Mutating a nanobody against a PTS system IIA component

The target is the PTS system IIA component from Lachnospiraceae: MVGVLIISHGTLCKGLVDSVSMVAGDIEQSKCISLLPGQEPGEFRETVTKALEALDTGMGVLVLTDLLGGTPFNTIAMLSQEYTVSVITGMNMAMGICTALQREADMSLEELSNLAEAAGHDGIKRLGIQKRGAAE

The starting nanobody, numbered sequentially along its chain: DVQLVESGGGVVQPGGSLRLSCVASGYTSGIFMRGWYRQAPGKEREKVAHIYPRDIIAYADSAKGRFTISRDESKNTVYLQMNSLRPEDTAAYYCRAKLPWSRASYWGQGTLVTVSS

Predicted structure:
């Protein structure tokens, strides 16, 4: 099964996992890793590397992360030269729920990545603001 | 409860075509995945094709180039167009659905496809 790694500045990844667990339960074969204030980049990279090795069963790892171009993203981008990964930035709860509920043992990294990305987009809706007291 | 009803199976000669239909009902939040599976006698059930939101489609290798999955959302129907049928395509064909907020799969009762000369 494709592994799932959730990484962020600070505790955002932990909050996402906590919220997903309320709706969908645990995300099997997953880890979340926070970049801590003042943490050395090499220490963070080592932690992420160990997680990738633990999560990759031969089918690669889908990585959900917060900010395009941030340290978590840049760390994964560098590691992608050595590890089979797919990265989605701007992570949201809908992406997490998709990985918890819809991931199957024979689903490829590309297939899971497409589904999680689509779920993330479909989970973002801008609803109209109803006008109250508007003059004609 | 999601309910799935397949139709369109039958007997056809090698090289022929069939279109299977699967109508879904009994859901309130949309469908995350609909797909076709098949099971020949004495074999395990196998994936044929999946269709997801945003027209994301996955085919089994055995189906690529010969089968096309599609949908009509106005009728809550998914189709499998099967062309260039071969005797090894003989199987019971099952519709599968998954909802966005559940791990559960829903299955139809199946429709039989027989390809014989």
């Amino acid at each position: 099964m494709v592994g799932v790694l959730i990484i962020s500045h600070g505790t955002l990844c932990k909050g996402l996992v906590d919220s997903v667990s309320m709706v969908a339960g645990d995300i099997e074969q997953s880890k979340c890793i926070s970049l801590l204030p003042g943490q050395e980049p090499g220490e963070f990279r080592e932690t992420v590397t160990k997680a990738l090795e633990a999560l990759d069963t031969g089918m690669g790892v889908l990585v959900l992360t917060d900010l395009l171009g941030g340290t978590p993203f840049n760390t994964i981008a560098m590691l992608s030269q050595e590890y089979t990964v797919s990265v989605i930035t701007g992570m949201n709860m809908a992406m997490g729920i998709c990985t918890a509920l819809q991931r199957e043992a024979d689903m490829s990294l590309e297939e899971l990545s497409n589904l999680a990305e689509a779920a993330g987009h479909d989970g973002i809706k801008r609803l109209g603001i109803q006008k109250r007291g508007a003059a004609e | 409860d999601v309910q799935l009803v397949e139709s369109g199976g039958g007997v056809v000669q090698p090289g022929g075509s069939l279109r299977l239909s699967c109508v879904a009902s009994g859901y309130t939040s949309g469908i995350f995945m609909r797909g076709w599976y098949r099971q020949a006698p004495g074999k395990e059930r196998e994936k044929v094709a999946h269709i997801y939101p945003r027209d994301i489609i996955a085919y089994a290798d055995s189906a690529k180039g010969r089968f096309t999955i599609s949908r009509d959302e106005s009728k809550n129907t998914v189709y499998l167009q099967m062309n260039s049928l071969r005797p090894e395509d003989t199987a019971a064909y099952y519709c599968r659905a998954k909802l966005p907020w559940s791990r559960a799969s829903y299955w139809g009762q199946g429709t039989l496809v027989t390809v014989s000369s």

Every structure and outcome here reflects a computer model's view of the interface, not a laboratory measurement.

1. Q: We mutate the binder from F to Q at position 32, P to T at 100 and S to F at 102. F32 rests against target Q102 and L115, the P100 backbone hydrogen-bonds to target Q102, and S102 grazes target L101 and Q102. What does this do to binding? A: It is predicted to impair binding, so we keep the starting design. The new residues make the same contacts, which leaves the loss unexplained.

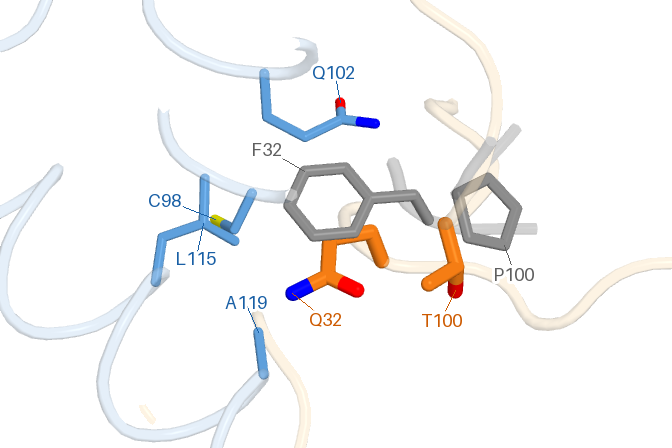
Binder F to Q at 32 and P to T at 100, with old side chains gray, new ones orange, and target C98, Q102, L115 and A119 blue. Throughout, dashed lines are the polar contacts of just the one model drawn; some don't hold up in repeat predictions, and the text doesn't count them.

2. Q: Take I to P at position 56 and L to E at 99. In CDR2, I56 lies against target N114 and L115; in CDR3, the L99 backbone hydrogen-bonds to target Q102. How would you characterise the effect? A: Unfavourable: predicted binding suffers, and the model cannot place the mutant reliably. Proline may distort CDR2, or glutamate may be unwelcome near an acidic target surface.

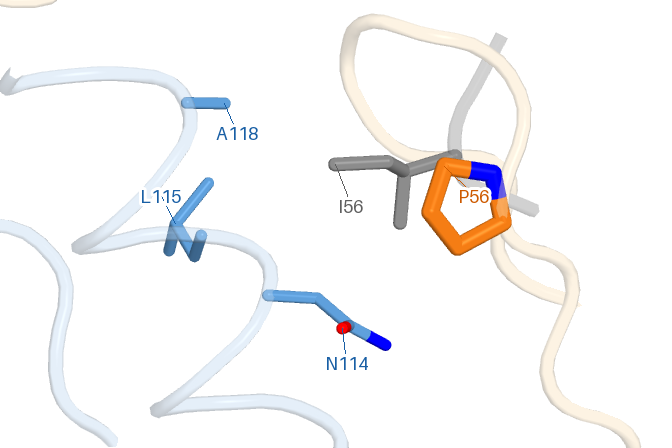
Binder I to P at 56, with target N114, L115 and A118.

3. Q: Consider P to N at position 53, R to D at 96 and S to N at 102. Binder R96 forms a salt bridge with target E104, while P53 only brushes target D122, and S102 target L101 and Q102. Is this a gain or a loss? A: A large predicted loss, with no dependable bound arrangement. Putting an acid opposite target E104 is the likeliest cause, though the other mutations may contribute.

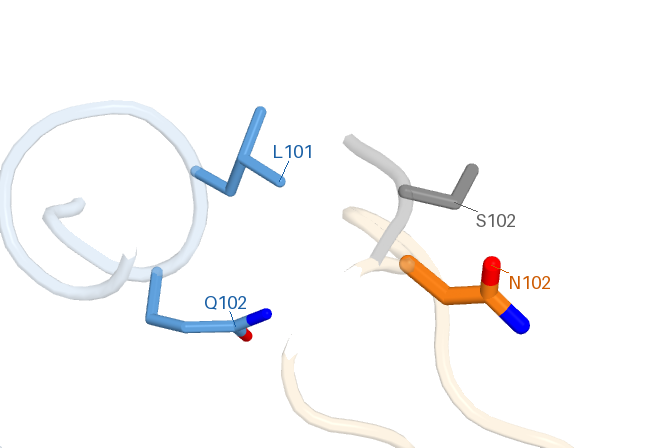
Binder S to N at 102, with target L101 and Q102.

4. Q: Suppose we make P to V at position 53, on the fringe of target D122, and L to F at 99, whose backbone bonds to target Q102. Is the binder stronger or weaker? A: Neither; predicted binding is comparable, and the starting design stays. Binder F99 keeps the backbone bond, V53 settles against target D122, and F32 reaches target C98. However, binder R54 loses its salt bridge to target D122, and K98 its bond to the target L101 backbone. The gains and losses may cancel.

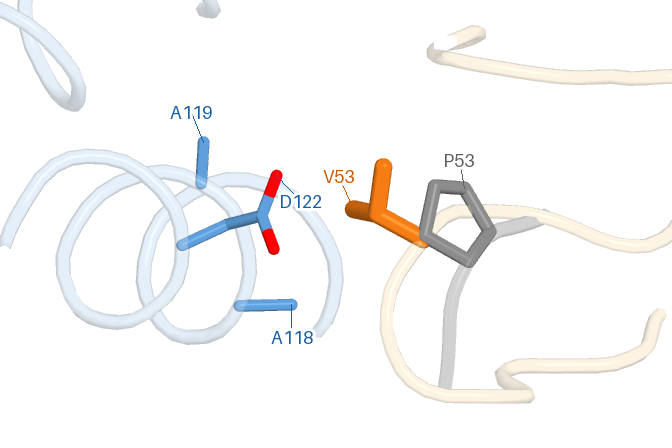
Binder P to V at 53, with target A118, A119 and D122.

5. Q: Now try Y to F at position 52 and K to L at 98. Binder Y52 hydrogen-bonds to target E111 and leans on L115. Binder K98 hydrogen-bonds to target Q102 and the L101 backbone, and pairs with E104. Is this mutant predicted to bind better? A: No, far worse, and its placement is uncertain. Both mutations remove polar groups, the tyrosine hydroxyl and the lysine amine, so lost hydrogen bonds and charge pairing are plausible causes.

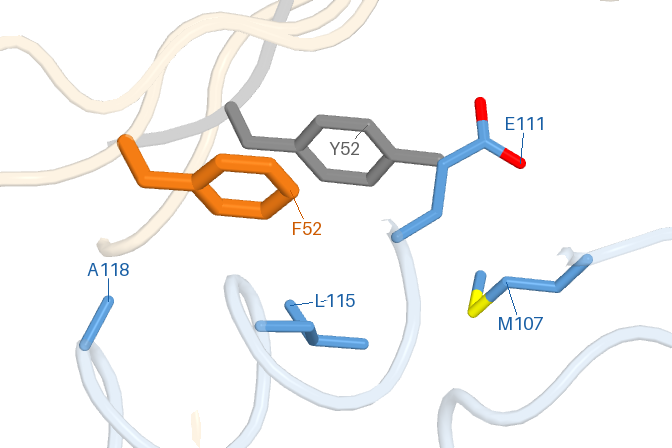
Binder Y to F at 52, with target M107, E111, L115 and A118.

6. Q: This mutant has F to Y at position 32, in CDR1, and A to T at 58, in CDR2. F32 contacts target Q102 and L115, and A58 sits against target E111. What happens to the interaction? A: It is predicted to tighten, and both mutations enter the running best. Binder Y32 rests on target Q102 but no longer on L115, while T58 stays against target E111. Each adds a hydroxyl beside a polar partner, which may suit this surface, but no new hydrogen bond appears and neither mutation can take sole credit.

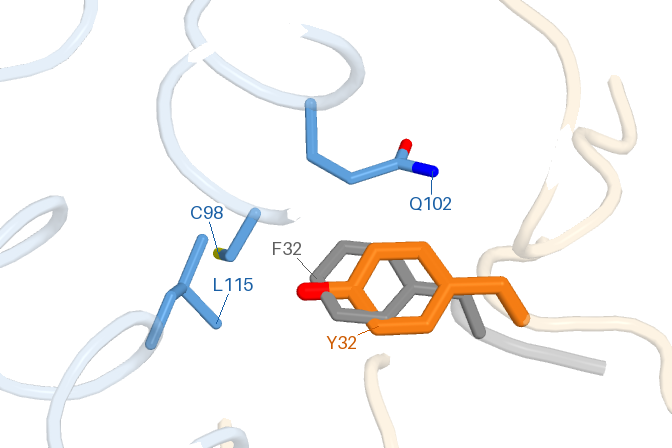
Binder F to Y at 32, with target C98, Q102 and L115.

7. Q: On that running best, make W to F at position 101 and S to D at 102. Binder W101 lies on target I97, and S102 skims target L101 and Q102. What does this do to binding? A: It leaves predicted binding about unchanged, so neither mutation is kept. Binder F101 still meets target I97, D102 grazes only target L101, and K98 loses its salt bridge to target E104. A smaller ring seems sufficient for this hydrophobic contact.

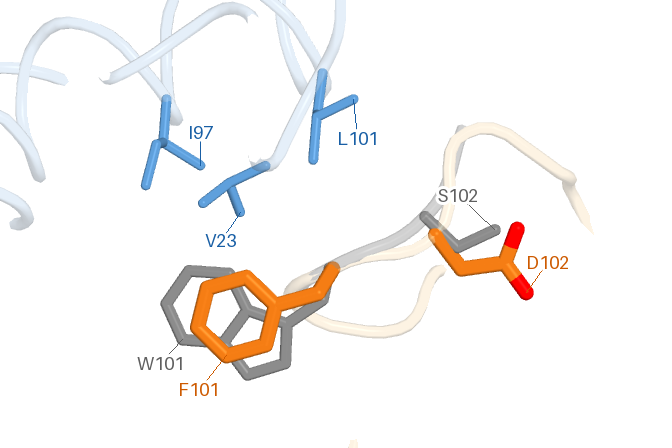
Binder W to F at 101 and S to D at 102, with target V23, I97 and L101.

8. Q: Take T to F at position 58, K to D at 98 and W to Y at 101. Binder T58 touches target E111, K98 engages target L101, Q102 and E104, and W101 touches target I97. How would you describe the effect? A: Very unfavourable: computed binding suffers badly. Binder F58 and Y101 keep their partners, but D98 has no stable contact, and Y32 and L99 both let go of target Q102. New salt bridges from framework K47 to target E104 and D106 do not compensate. The charge reversal at 98 probably pushes CDR3 away from target E104.

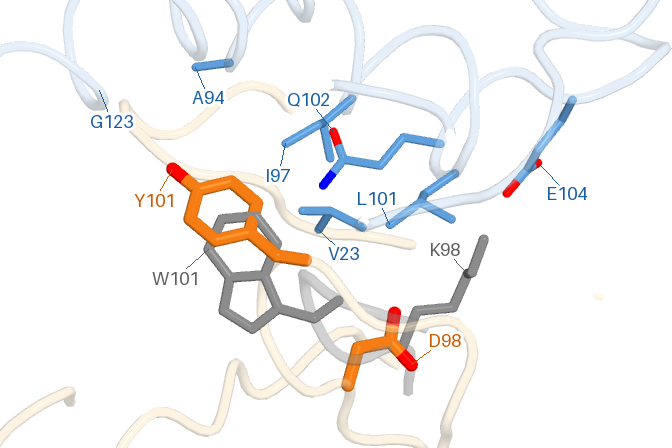
Binder W to Y at 101 and K to D at 98, with target residues including V23, I97, L101, Q102 and E104.

9. Q: Consider T to D at position 58, R to G at 96 and L to F at 99. Binder T58 rests on target E111, R96 pairs with target E104, and the L99 backbone bonds to target Q102. Would you expect a gain or a loss? A: A heavy loss in the prediction, with no trustworthy complex to inspect. Binder F99 is tolerated in mutant 4, so suspicion falls on removing the arginine and on setting an acid beside target E111.

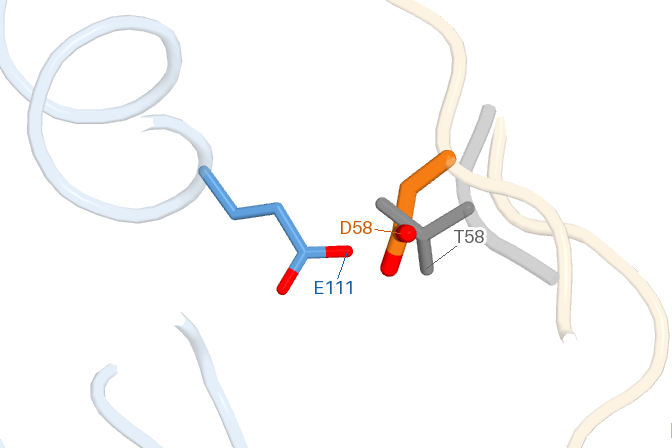
Binder T to D at 58, with target E111.

10. Q: Suppose we make Y to W at position 52 and K to Q at 98. In the running best, Y52 leans on target L115, and K98 bonds to target L101, Q102 and E104. Stronger or weaker? A: Predicted to be much weaker, and the model settles on no clear binding geometry. Glutamine can donate hydrogen bonds but lacks lysine's charge, which may be what matters here. The bulkier tryptophan could also crowd the target helix.

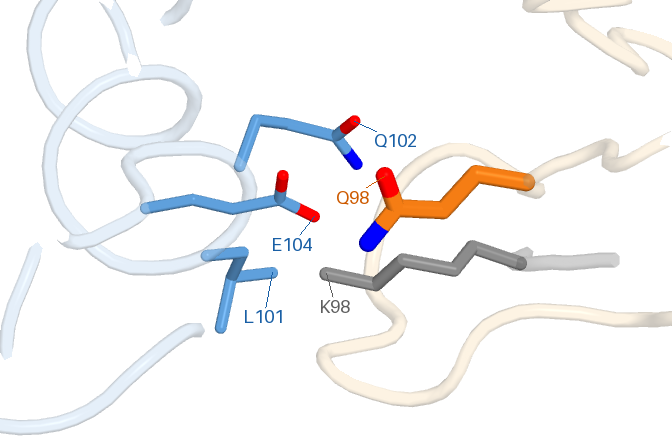
Binder K to Q at 98, with target L101, Q102 and E104.

11. Q: Now combine Y to W at position 52, P to V at 53 and R to Q at 96. Binder Y52 contacts target L115, P53 brushes target D122, and R96 pairs with target E104. Is this predicted to be the better binder? A: No, a far worse one, again without a reliable placement. Every mutant lacking R96 has fared badly, suggesting that its salt bridge matters, although W52 is also shared with the previous mutant.

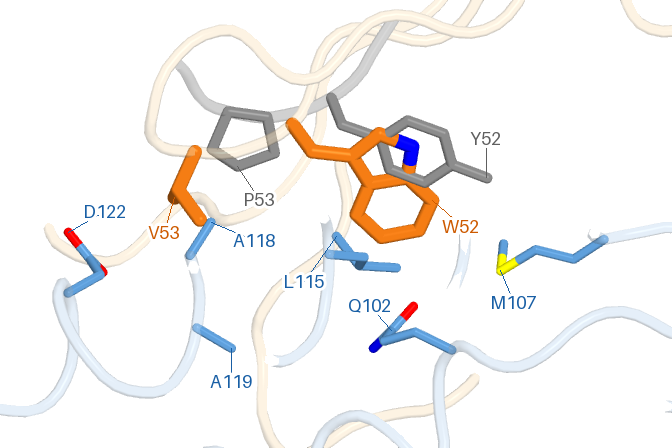
Binder Y to W at 52 and P to V at 53, with target residues including M107, L115, A118 and D122.

12. Q: This mutant has P to T at position 53 and P to A at 100. Binder P53 lightly touches target D122, and the P100 backbone hydrogen-bonds to target Q102. What happens to the interaction? A: It loosens in the model. Both contacts survive, and binder R54 even adds packing against target D122, so the contacts offer no explanation. Proline restricts the backbone, and replacing it may leave either loop less well organised for binding.

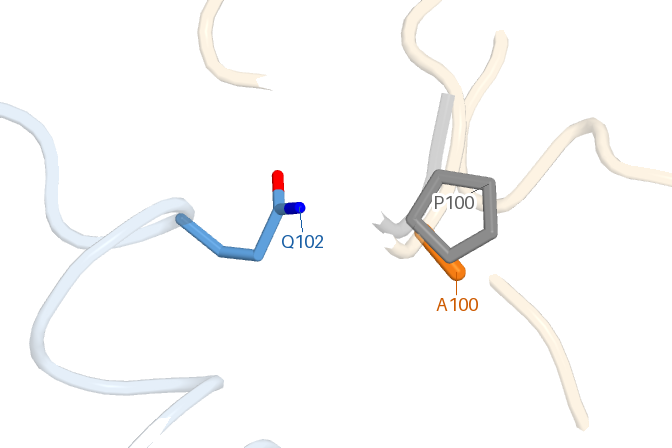
Binder P to A at 100, with target Q102.

13. Q: Try P to G at position 100 and S to L at 102. Binder P100 bonds through its backbone to target Q102, while S102 sits at the edge of target L101 and Q102. What does this do to binding? A: It is predicted to impair binding severely. Binder G100 loses the bond and merely skims target I97, L101 and Q102, while L102 grazes target L101. Binder K98 loses its salt bridge to target E104, though K47 gains one to target D106. Glycine's flexibility may unsettle CDR3, but the leucine could share the blame.

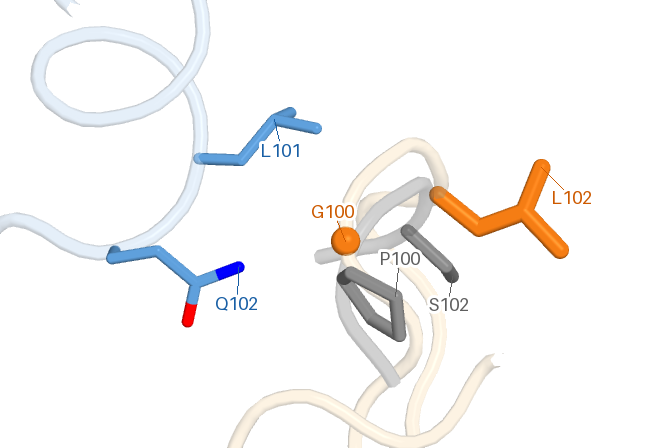
Binder P to G at 100 and S to L at 102, with target L101 and Q102.

14. Q: Take P to V at position 53, R to S at 54 and W to F at 101. Binder P53 brushes target D122, R54 rests on target A118 and forms a salt bridge with D122, and W101 lies on target I97. How would you characterise the effect? A: Favourable: predicted binding improves, and all three mutations join the running best. Binder V53 makes no lasting contact and S54 only grazes target A118 and D122, but F101 now meets target V23 as well as I97. The compact ring may fit this hydrophobic patch well, and the salt bridge appears dispensable. Still, V53 and F101 each appear earlier in neutral mutants, so the credit belongs to the combination.

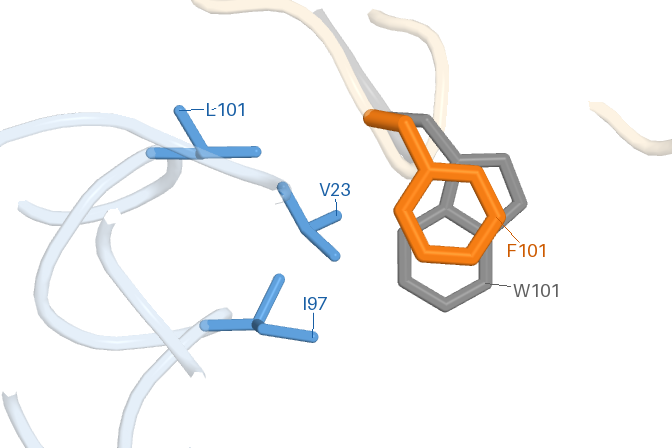
Binder W to F at 101, with target V23, I97 and L101.

15. Q: Consider Y to F at position 52 and F to Y at 101. Binder Y52 leans on target L115, and F101 on target V23 and I97. Is this a gain or a loss? A: A large predicted loss, so the running best stands. Binder F52 keeps target L115, while Y101 keeps target I97 but loses V23. A hydroxyl may be unwelcome in that hydrophobic patch, or missed at position 52; this pair cannot tell us which.

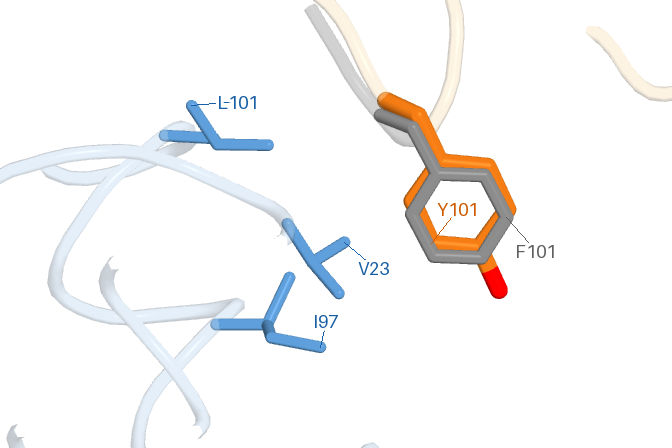
Binder F to Y at 101, with target V23, I97 and L101.

The overall best is mutant 14: DVQLVESGGGVVQPGGSLRLSCVASGYTSGIYMRGWYRQAPGKEREKVAHIYVSDIITYADSAKGRFTISRDESKNTVYLQMNSLRPEDTAAYYCRAKLPFSRASYWGQGTLVTVSS

It carries F to Y at position 32, P to V at 53, R to S at 54, A to T at 58 and W to F at 101. It is predicted to bind far better than the start, with moderate confidence in the modelled interface.

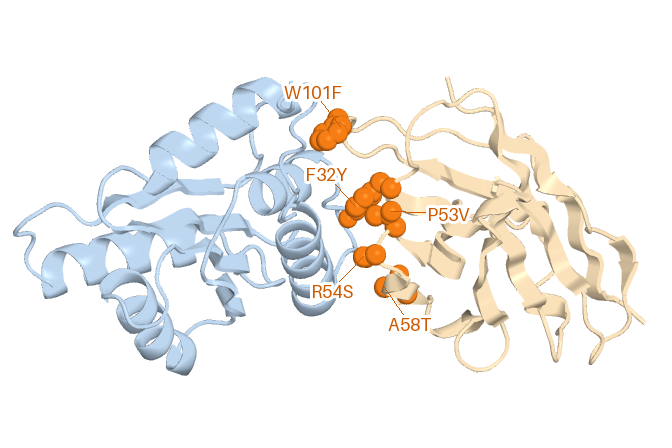
The final complex, with the target pale blue, the binder pale orange, and side chains that differ from the start as orange spheres.

So what does this target want? At its loop around Q102 and E104, the predictions favour positive charge from binder R96 and K98. In the final model, R96 pairs with target E104, while K98 retains only its bond to the target L101 backbone. Target Q102 is held by binder Y32 and the backbones of L99 and P100, with proline probably steadying CDR3. Nearby, binder R103 bonds to the backbone of target A24, D26 and A100, and the nonpolar ring of binder F101 covers target V23 and I97.

Along the target helix bearing E111, N114 and L115, the favoured binder offers tyrosine at 52, hydrophobic isoleucine at 56 and small, polar threonine at 58, with framework K47 pairing with target E111. Binder positions 53 and 54 seem to need no firm contact. The predictions argue against removing or reversing the charges at binder 96 and 98, replacing P100 or Y52, or introducing proline at 56 or tyrosine at 101, though each warning rests on mutations made in combination.